Client: The target is the proteolytic domain of Lon protease 2 from Myxococcus xanthus: TEVPGVATGLAWTAAGGDLLFIEATKMAGKGGMTLTGQLGDVMKESATAALSYLRSKAEQLGISPNFLEKTDLHLHFPAGSIPKDGPSAGVTILTALTSLLTGIRVRHDTAMTGEATLRGLVLPVGGIKEKVLAAHRAGIKRVILPERCRKDLIDVPDQARNELEFIFVTHMDDVLKAALET

The starting nanobody, numbered sequentially along its chain, is: EVQLVESGGGLVQPGRSLTLSCAASGFTLSDYTTGWYRQAPGKQRELVALILLTIPVYADSVKGRFTISRDNAKNSIYLQMNSLRPEDTALYYCAKIRFIDGNLRSTVADYWGQGTQVTVSS

Consultant: All structures and binding effects here are computed predictions, not experimental measurements.

Client: What happens to binding in the Leu52→Ile variant?

Consultant: It likely stays put. In the binder's CDR2, Leu52 rests against target Leu61 and Thr102. Isoleucine, similarly sized and oily, keeps Leu61 and trades Thr102 for Ile104. Nearby binder residues gain contacts with target Leu180 and Thr182, without evident benefit. The starting design remains the current lead.

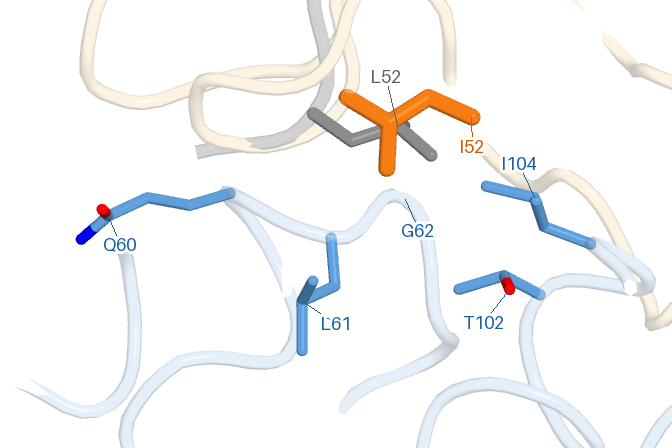
Leu52→Ile, with the old side chain gray, the new one orange, and target residues including Leu61, Thr102 and Ile104 blue. Only one of the repeated predictions is pictured each time, with dashes for its possible hydrogen bonds; the text goes by what most predictions agree on, which may be fewer bonds.

Client: Would Phe99→Leu + Asn103→Asp + Leu104→Val disrupt binding to the target?

Consultant: No, it enhances predicted binding, and these CDR3 edits enter the current lead. Phe99 lies against target Gly62, Ile63 and Ser64; Leu99 touches Gly62 and Thr102 and makes a backbone hydrogen bond with Gly62. Where Leu104 only grazes the surface, Val104 meets target Ile104 and bonds to the backbone of Thr102. Binder position 103 stays peripheral. The new backbone pairing may explain the gain, but no single edit can be credited.

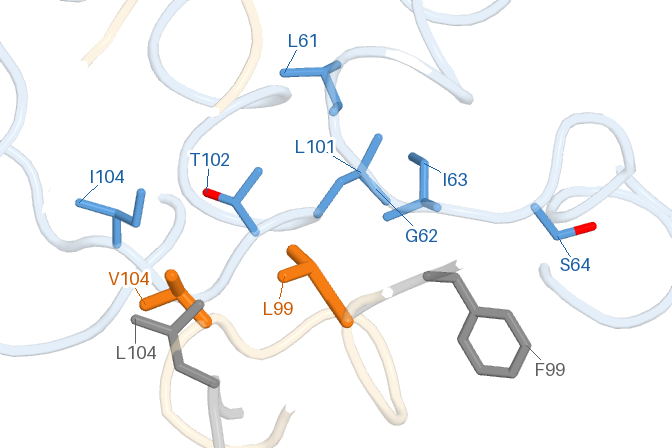
Phe99→Leu and Leu104→Val with target Gly62, Ile63, Ser64, Thr102 and Ile104.

Client: Does Thr54→Asp + Ile100→Val weaken or strengthen binding?

Consultant: Neither; it is predicted to hold steady, so the current lead stands. Thr54 in CDR2 touches target Asp173, and aspartate puts a negative charge near that acid, apparently at little cost. Neither residue at CDR3 position 100 makes lasting contact.

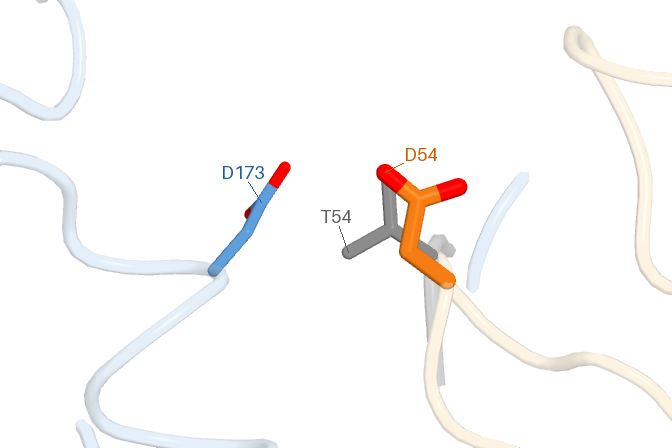
Thr54→Asp beside target Asp173.

Client: With Thr54→Asp + Ser106→Arg, is binding tightened or loosened?

Consultant: Slightly tightened, by the look of the prediction, and both edits are carried forward. Asp54 again sits near the like charge of target Asp173, while binder Leu52 gains contact with target Ile104. The previous trial suggests that Arg106 makes the difference, but neither serine nor arginine at this CDR3 position steadily touches the target, so the reason is unclear.

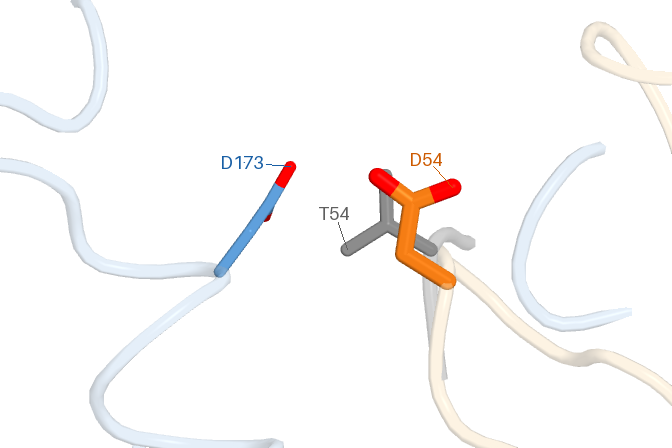
Thr54→Asp next to target Asp173.

Client: What happens to binding in the Leu52→Arg + Asp54→Glu variant?

Consultant: It likely goes down sharply, and both edits are dropped. No reliable bound arrangement emerges. Leu52 normally nestles among target Leu61, Thr102 and Ile104, a largely nonpolar patch that would plausibly reject a long, charged arginine. Glutamate might also carry its charge closer to target Asp173.

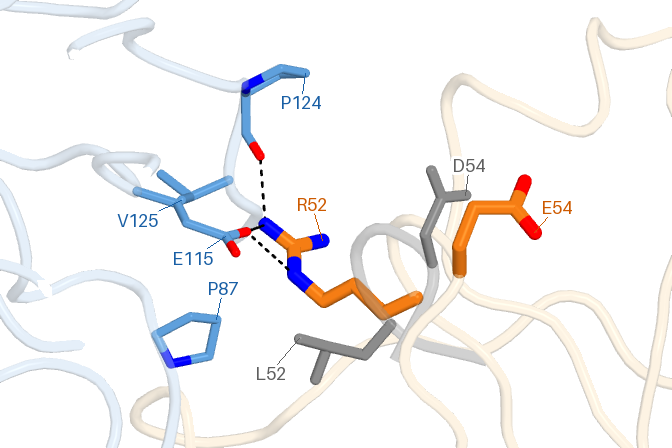
Leu52→Arg + Asp54→Glu with target Pro87, Glu115, Pro124 and Val125, the old binder overlaid on the variant's pose.

Client: Would Ile100→Val alone disrupt binding?

Consultant: No, predicted binding looks undisturbed. Neither side chain holds a contact with the target, so trimming one carbon presumably removes nothing the interface uses. The current lead keeps Ile100.

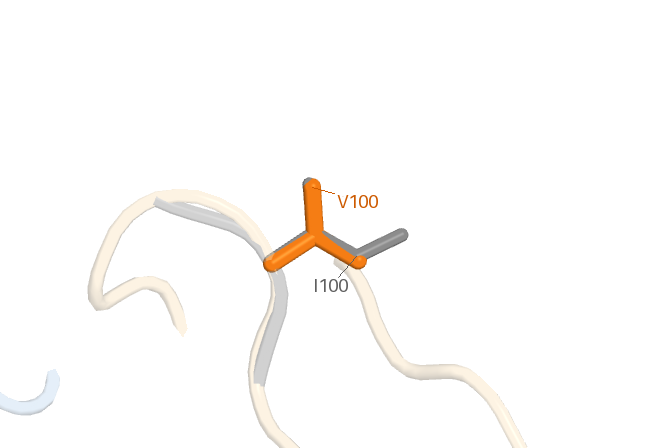
Ile100→Val, with no target residue near enough to draw.

Client: Does Leu53→Lys weaken or strengthen binding?

Consultant: It greatly weakens predicted binding, so Leu53 stays. This CDR2 leucine lies against target Gln60, Leu61 and Asp173 and pairs its backbone with Gln60. With lysine, the binder cannot be placed with confidence. Although the nearby acid might seem to invite a positive charge, nonpolar packing appears to matter more.

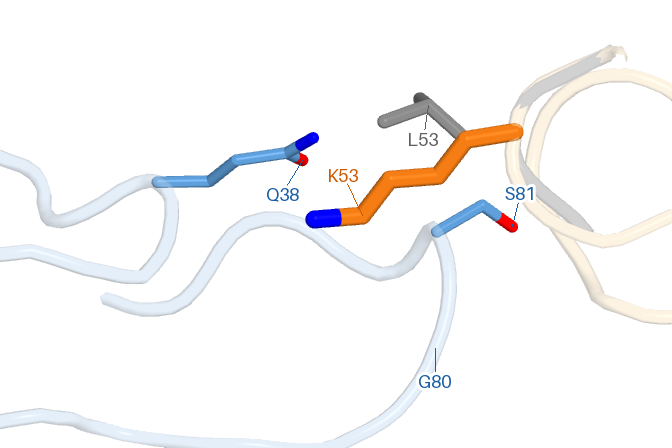
Leu53→Lys with target Gln38, Gly80 and Ser81, the old binder overlaid on the variant's pose.

Client: With Leu52→Phe + Leu99→Phe + Val104→Pro, is binding tightened or loosened?

Consultant: Loosened, according to the prediction, and the current lead is unchanged. Phe52 reaches further than leucine, to target Thr98 and Leu180, but leaves Leu61. Phe99 extends to target Ser64 and Pro65 and loses the backbone bond with Gly62. Pro104 loses the one with target Thr102, and binder Thr33 gives up its bonds to Gln60 and Gly62. Broader packing seemingly fails to repay the lost hydrogen bonds.

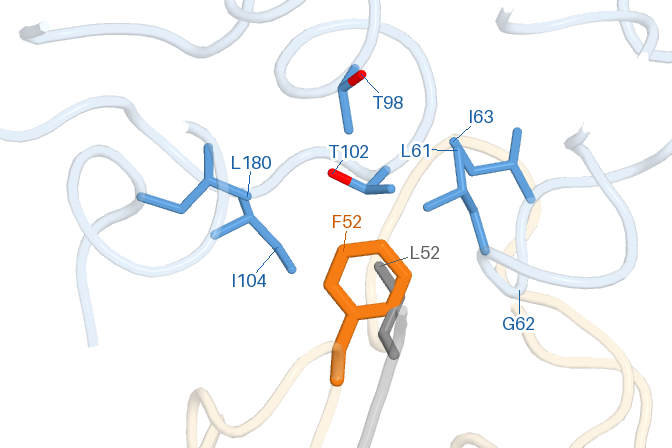
Leu52→Phe among target Leu61, Gly62, Thr98, Thr102, Ile104 and Leu180.

Client: What happens to binding in the Asp103→Gly variant?

Consultant: It likely stays put, and Asp103 is retained. Aspartate only brushes target Thr102 and Gly103; glycine brushes those and Leu101. Binder Tyr58 and Asp101 lose hydrogen bonds to target Thr182 and Lys26, respectively, while Asp54 no longer sits close to target Asp173. These changes may be minor or may offset one another.

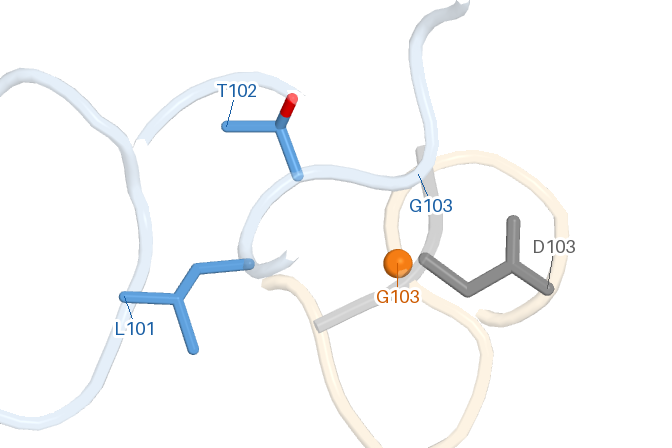
Asp103→Gly near target Leu101, Thr102 and Gly103.

Client: Would Thr33→Leu + Leu99→Gln + Val104→Gln disrupt binding?

Consultant: Yes, predicted binding is severely disrupted, and none is kept. Thr33 in CDR1 hydrogen-bonds to the backbone of target Gln60 and Gly62. Leucine has no hydroxyl and loses those bonds, though its backbone pairs with Glu59. Gln99 scarcely reaches Gly62, surrendering leucine's packing and backbone bond. Gln104 bonds to target Ile104 instead of Thr102. Any of these swaps between polar and oily groups could contribute.

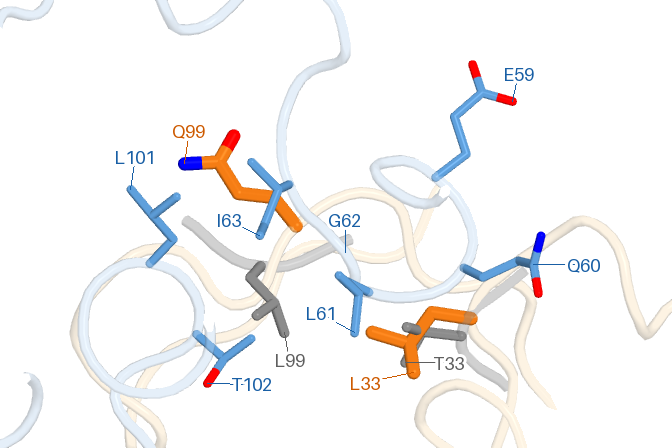
Thr33→Leu and Leu99→Gln with target Glu59, Gln60, Gly62, Ile63 and Thr102.

Client: Does Ile97→Thr weaken or strengthen binding?

Consultant: It strengthens predicted binding, and Thr97 joins the current lead. Ile97 in CDR3 only skims target Gly62, and threonine has no stable contact. Elsewhere, binder Ile55 moves from target Lys177 to Leu180, and Tyr58 settles against Thr182. A smaller, more polar residue may let the loops seat differently, but its own contacts do not explain the gain.

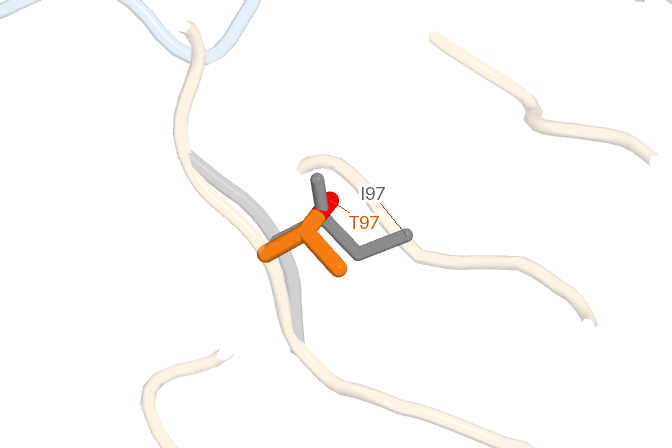
Ile97→Thr, with no target residue close enough to show.

Client: With Asp103→Asn, is binding tightened or loosened?

Consultant: Seemingly neither, in the prediction, so Asp103 stays. Acid and amide both just graze target Thr102 and Gly103, suggesting that charge matters little here. Binder Arg105 comes near the target's own Arg105 without an apparent penalty.

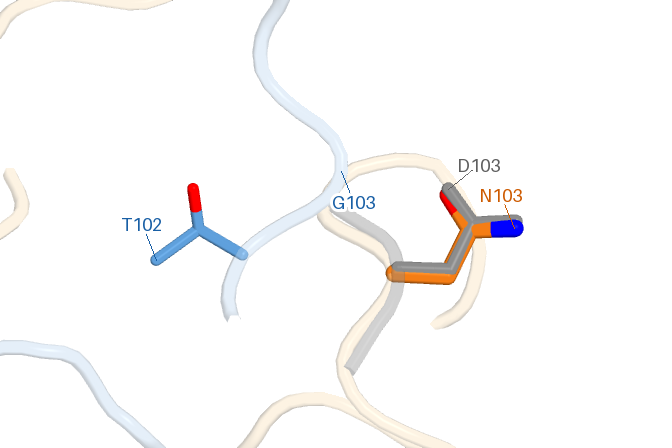
Asp103→Asn beside target Thr102 and Gly103.

Client: What happens to binding in the Val104→Phe variant?

Consultant: It likely stays about level, and the current lead keeps valine. Phenylalanine preserves the backbone bond with target Thr102 and the contact with Ile104, and also touches Gly103. Some contacts elsewhere go, including binder Ile55 with target Leu180. There seems to be room for a ring, but no net reward.

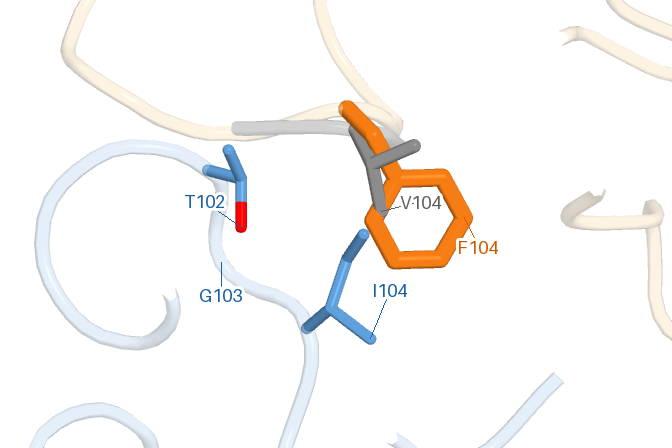
Val104→Phe with target Thr102, Gly103 and Ile104.

Client: Would Thr33→Tyr + Pro56→Ser + Gly102→Lys disrupt binding?

Consultant: Yes, binding is predicted to suffer badly, and all are discarded. The variant has no dependable placement. In the current lead, Thr33 bonds to target Gln60 and Gly62, Pro56 in CDR2 touches Thr182, and Gly102 in CDR3 pairs backbones with target Gly103. Bulk at 33 or 102 could obstruct these close approaches, though the effects cannot be separated.

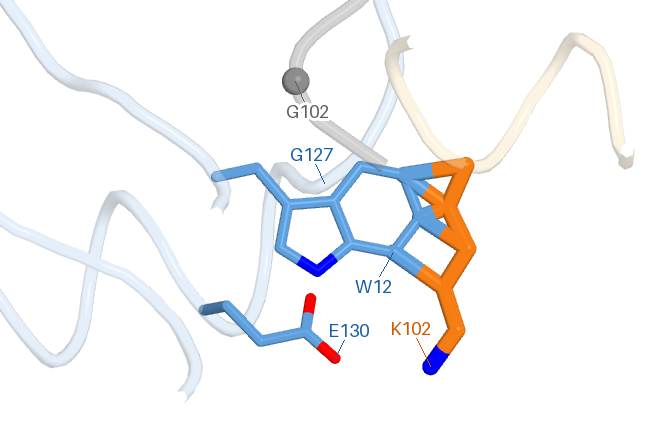
Gly102→Lys with target Trp12, Gly127 and Glu130, the old binder overlaid on the variant's pose.

Client: Does Tyr32→Lys + Gly102→Met + Val104→Leu weaken or strengthen binding?

Consultant: It weakens predicted binding greatly, so the current lead stands. The local contacts do not show why. Lys32 in CDR1 replaces tyrosine's packing against target Glu59 with a salt bridge. Met102 keeps the backbone bond and adds contacts with target Lys26, Phe67 and Leu101, while Leu104 matches valine's contacts. The cost may lie elsewhere: binder Asp31 loses its backbone bond with target Gln60, Leu53 leaves Asp173, and Ile55 leaves Leu180.

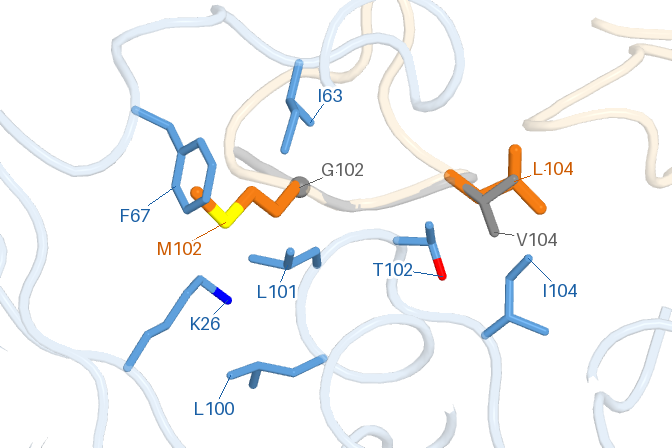
Gly102→Met and Val104→Leu with target Lys26, Phe67, Leu101, Thr102 and Ile104.

Client: With Gly102→Tyr + Asp103→Thr, is binding tightened or loosened?

Consultant: Much loosened, by the look of the model, and neither is adopted. Tyr102 leans on target Gly103 and Ile104 without glycine's backbone bond, while Thr103 now bonds to Gly103. The binder shifts, gaining a salt bridge from Asp54 to target Lys177 but breaking the backbone bonds of Asp31 and Leu53 with target Gln60. Glycine may permit a loop shape that keeps the rest aligned.

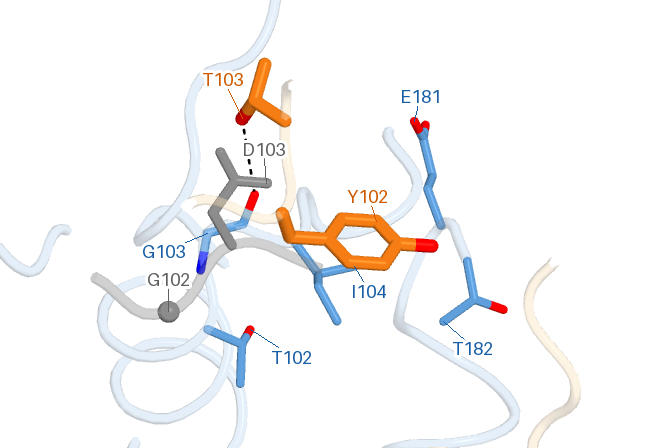
Gly102→Tyr + Asp103→Thr with target Thr102, Gly103 and Ile104, the old binder overlaid on the variant's pose.

Client: What happens to binding in the Ser30→Gln variant?

Consultant: It likely stays put, and Ser30 remains. Both polar residues make only glancing contact with target Gln60, so this CDR1 position probably faces mostly solvent.

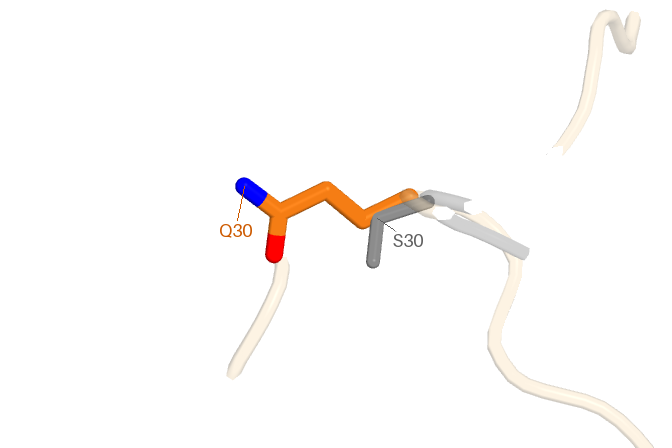
Ser30→Gln, with no target residue within drawing distance.

Client: Would Val104→Pro alone disrupt binding?

Consultant: Yes, predicted binding is weakened, and valine stays. Proline still touches target Ile104 and adds Gly103, but the backbone bond with Thr102 disappears. Proline has no amide hydrogen to donate, a plausible cause that also fits the earlier trial containing this edit. Binder Asp31 also loses its bond with target Gln60, and Val57 its contact with Ile104.

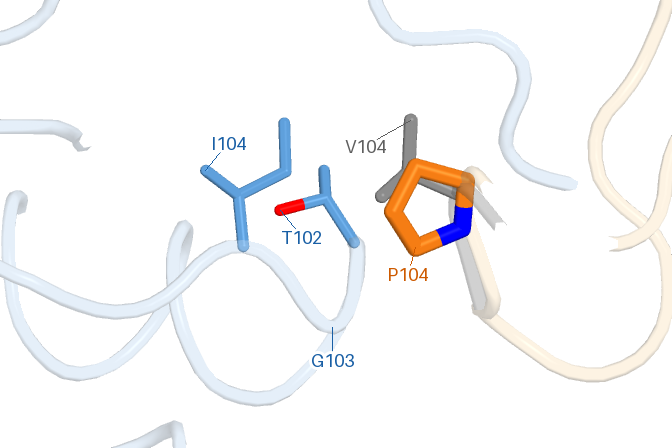
Val104→Pro beside target Thr102, Gly103 and Ile104.

Client: Which design comes out best overall?

Consultant: The one carrying Thr54→Asp + Ile97→Thr + Phe99→Leu + Asn103→Asp + Leu104→Val + Ser106→Arg. It is predicted to bind far better than the start, with a confidently modelled interface. Its sequence is: EVQLVESGGGLVQPGRSLTLSCAASGFTLSDYTTGWYRQAPGKQRELVALILLDIPVYADSVKGRFTISRDNAKNSIYLQMNSLRPEDTALYYCAKTRLIDGDVRRTVADYWGQGTQVTVSS

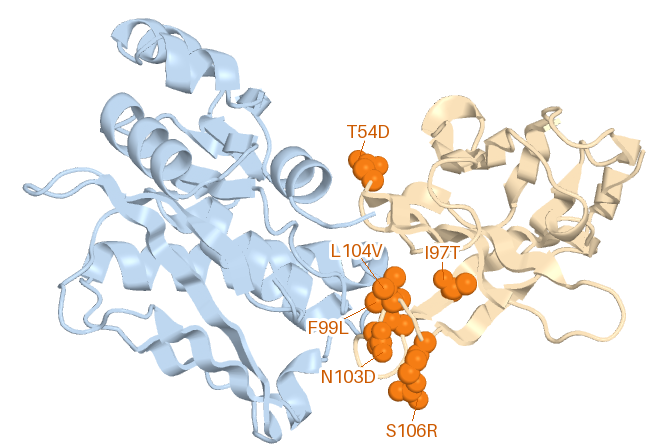
The whole final complex, with the target pale blue, the binder pale orange and side chains that differ from the start as orange spheres.

Client: What does this target want from a binder?

Consultant: The predictions favor hydrogen bonds to the target's backbone, supported by moderately sized nonpolar side chains. Binder Asp31, Thr33, Leu53 and Leu99 bond to target Gln60 and Gly62, where a helix gives way to a loop. Binder Gly102 and Val104 pair with target Gly103 and Thr102, and Tyr58 with Thr182. Around these bonds, binder Leu52 and Leu53 cover target Leu61, Ile55 meets Leu176 and Leu180, and Tyr32 rests on Glu59.

In the binder, they favor leucine or isoleucine at 52, leucine at 53, threonine at 97, and valine or phenylalanine at 104. Threonine at 33, leucine at 99 and glycine at 102 also look preferable, though that evidence comes from combined edits. Positions 30, 100 and 103 tolerate the substitutions tried.

They argue against lysine at 53 and proline at 104 and, less directly, against charge at 52 or bulk at 33 and 102. Extra packing or a new salt bridge is not expected to help when the backbone bonds to target Gln60 are lost along the way.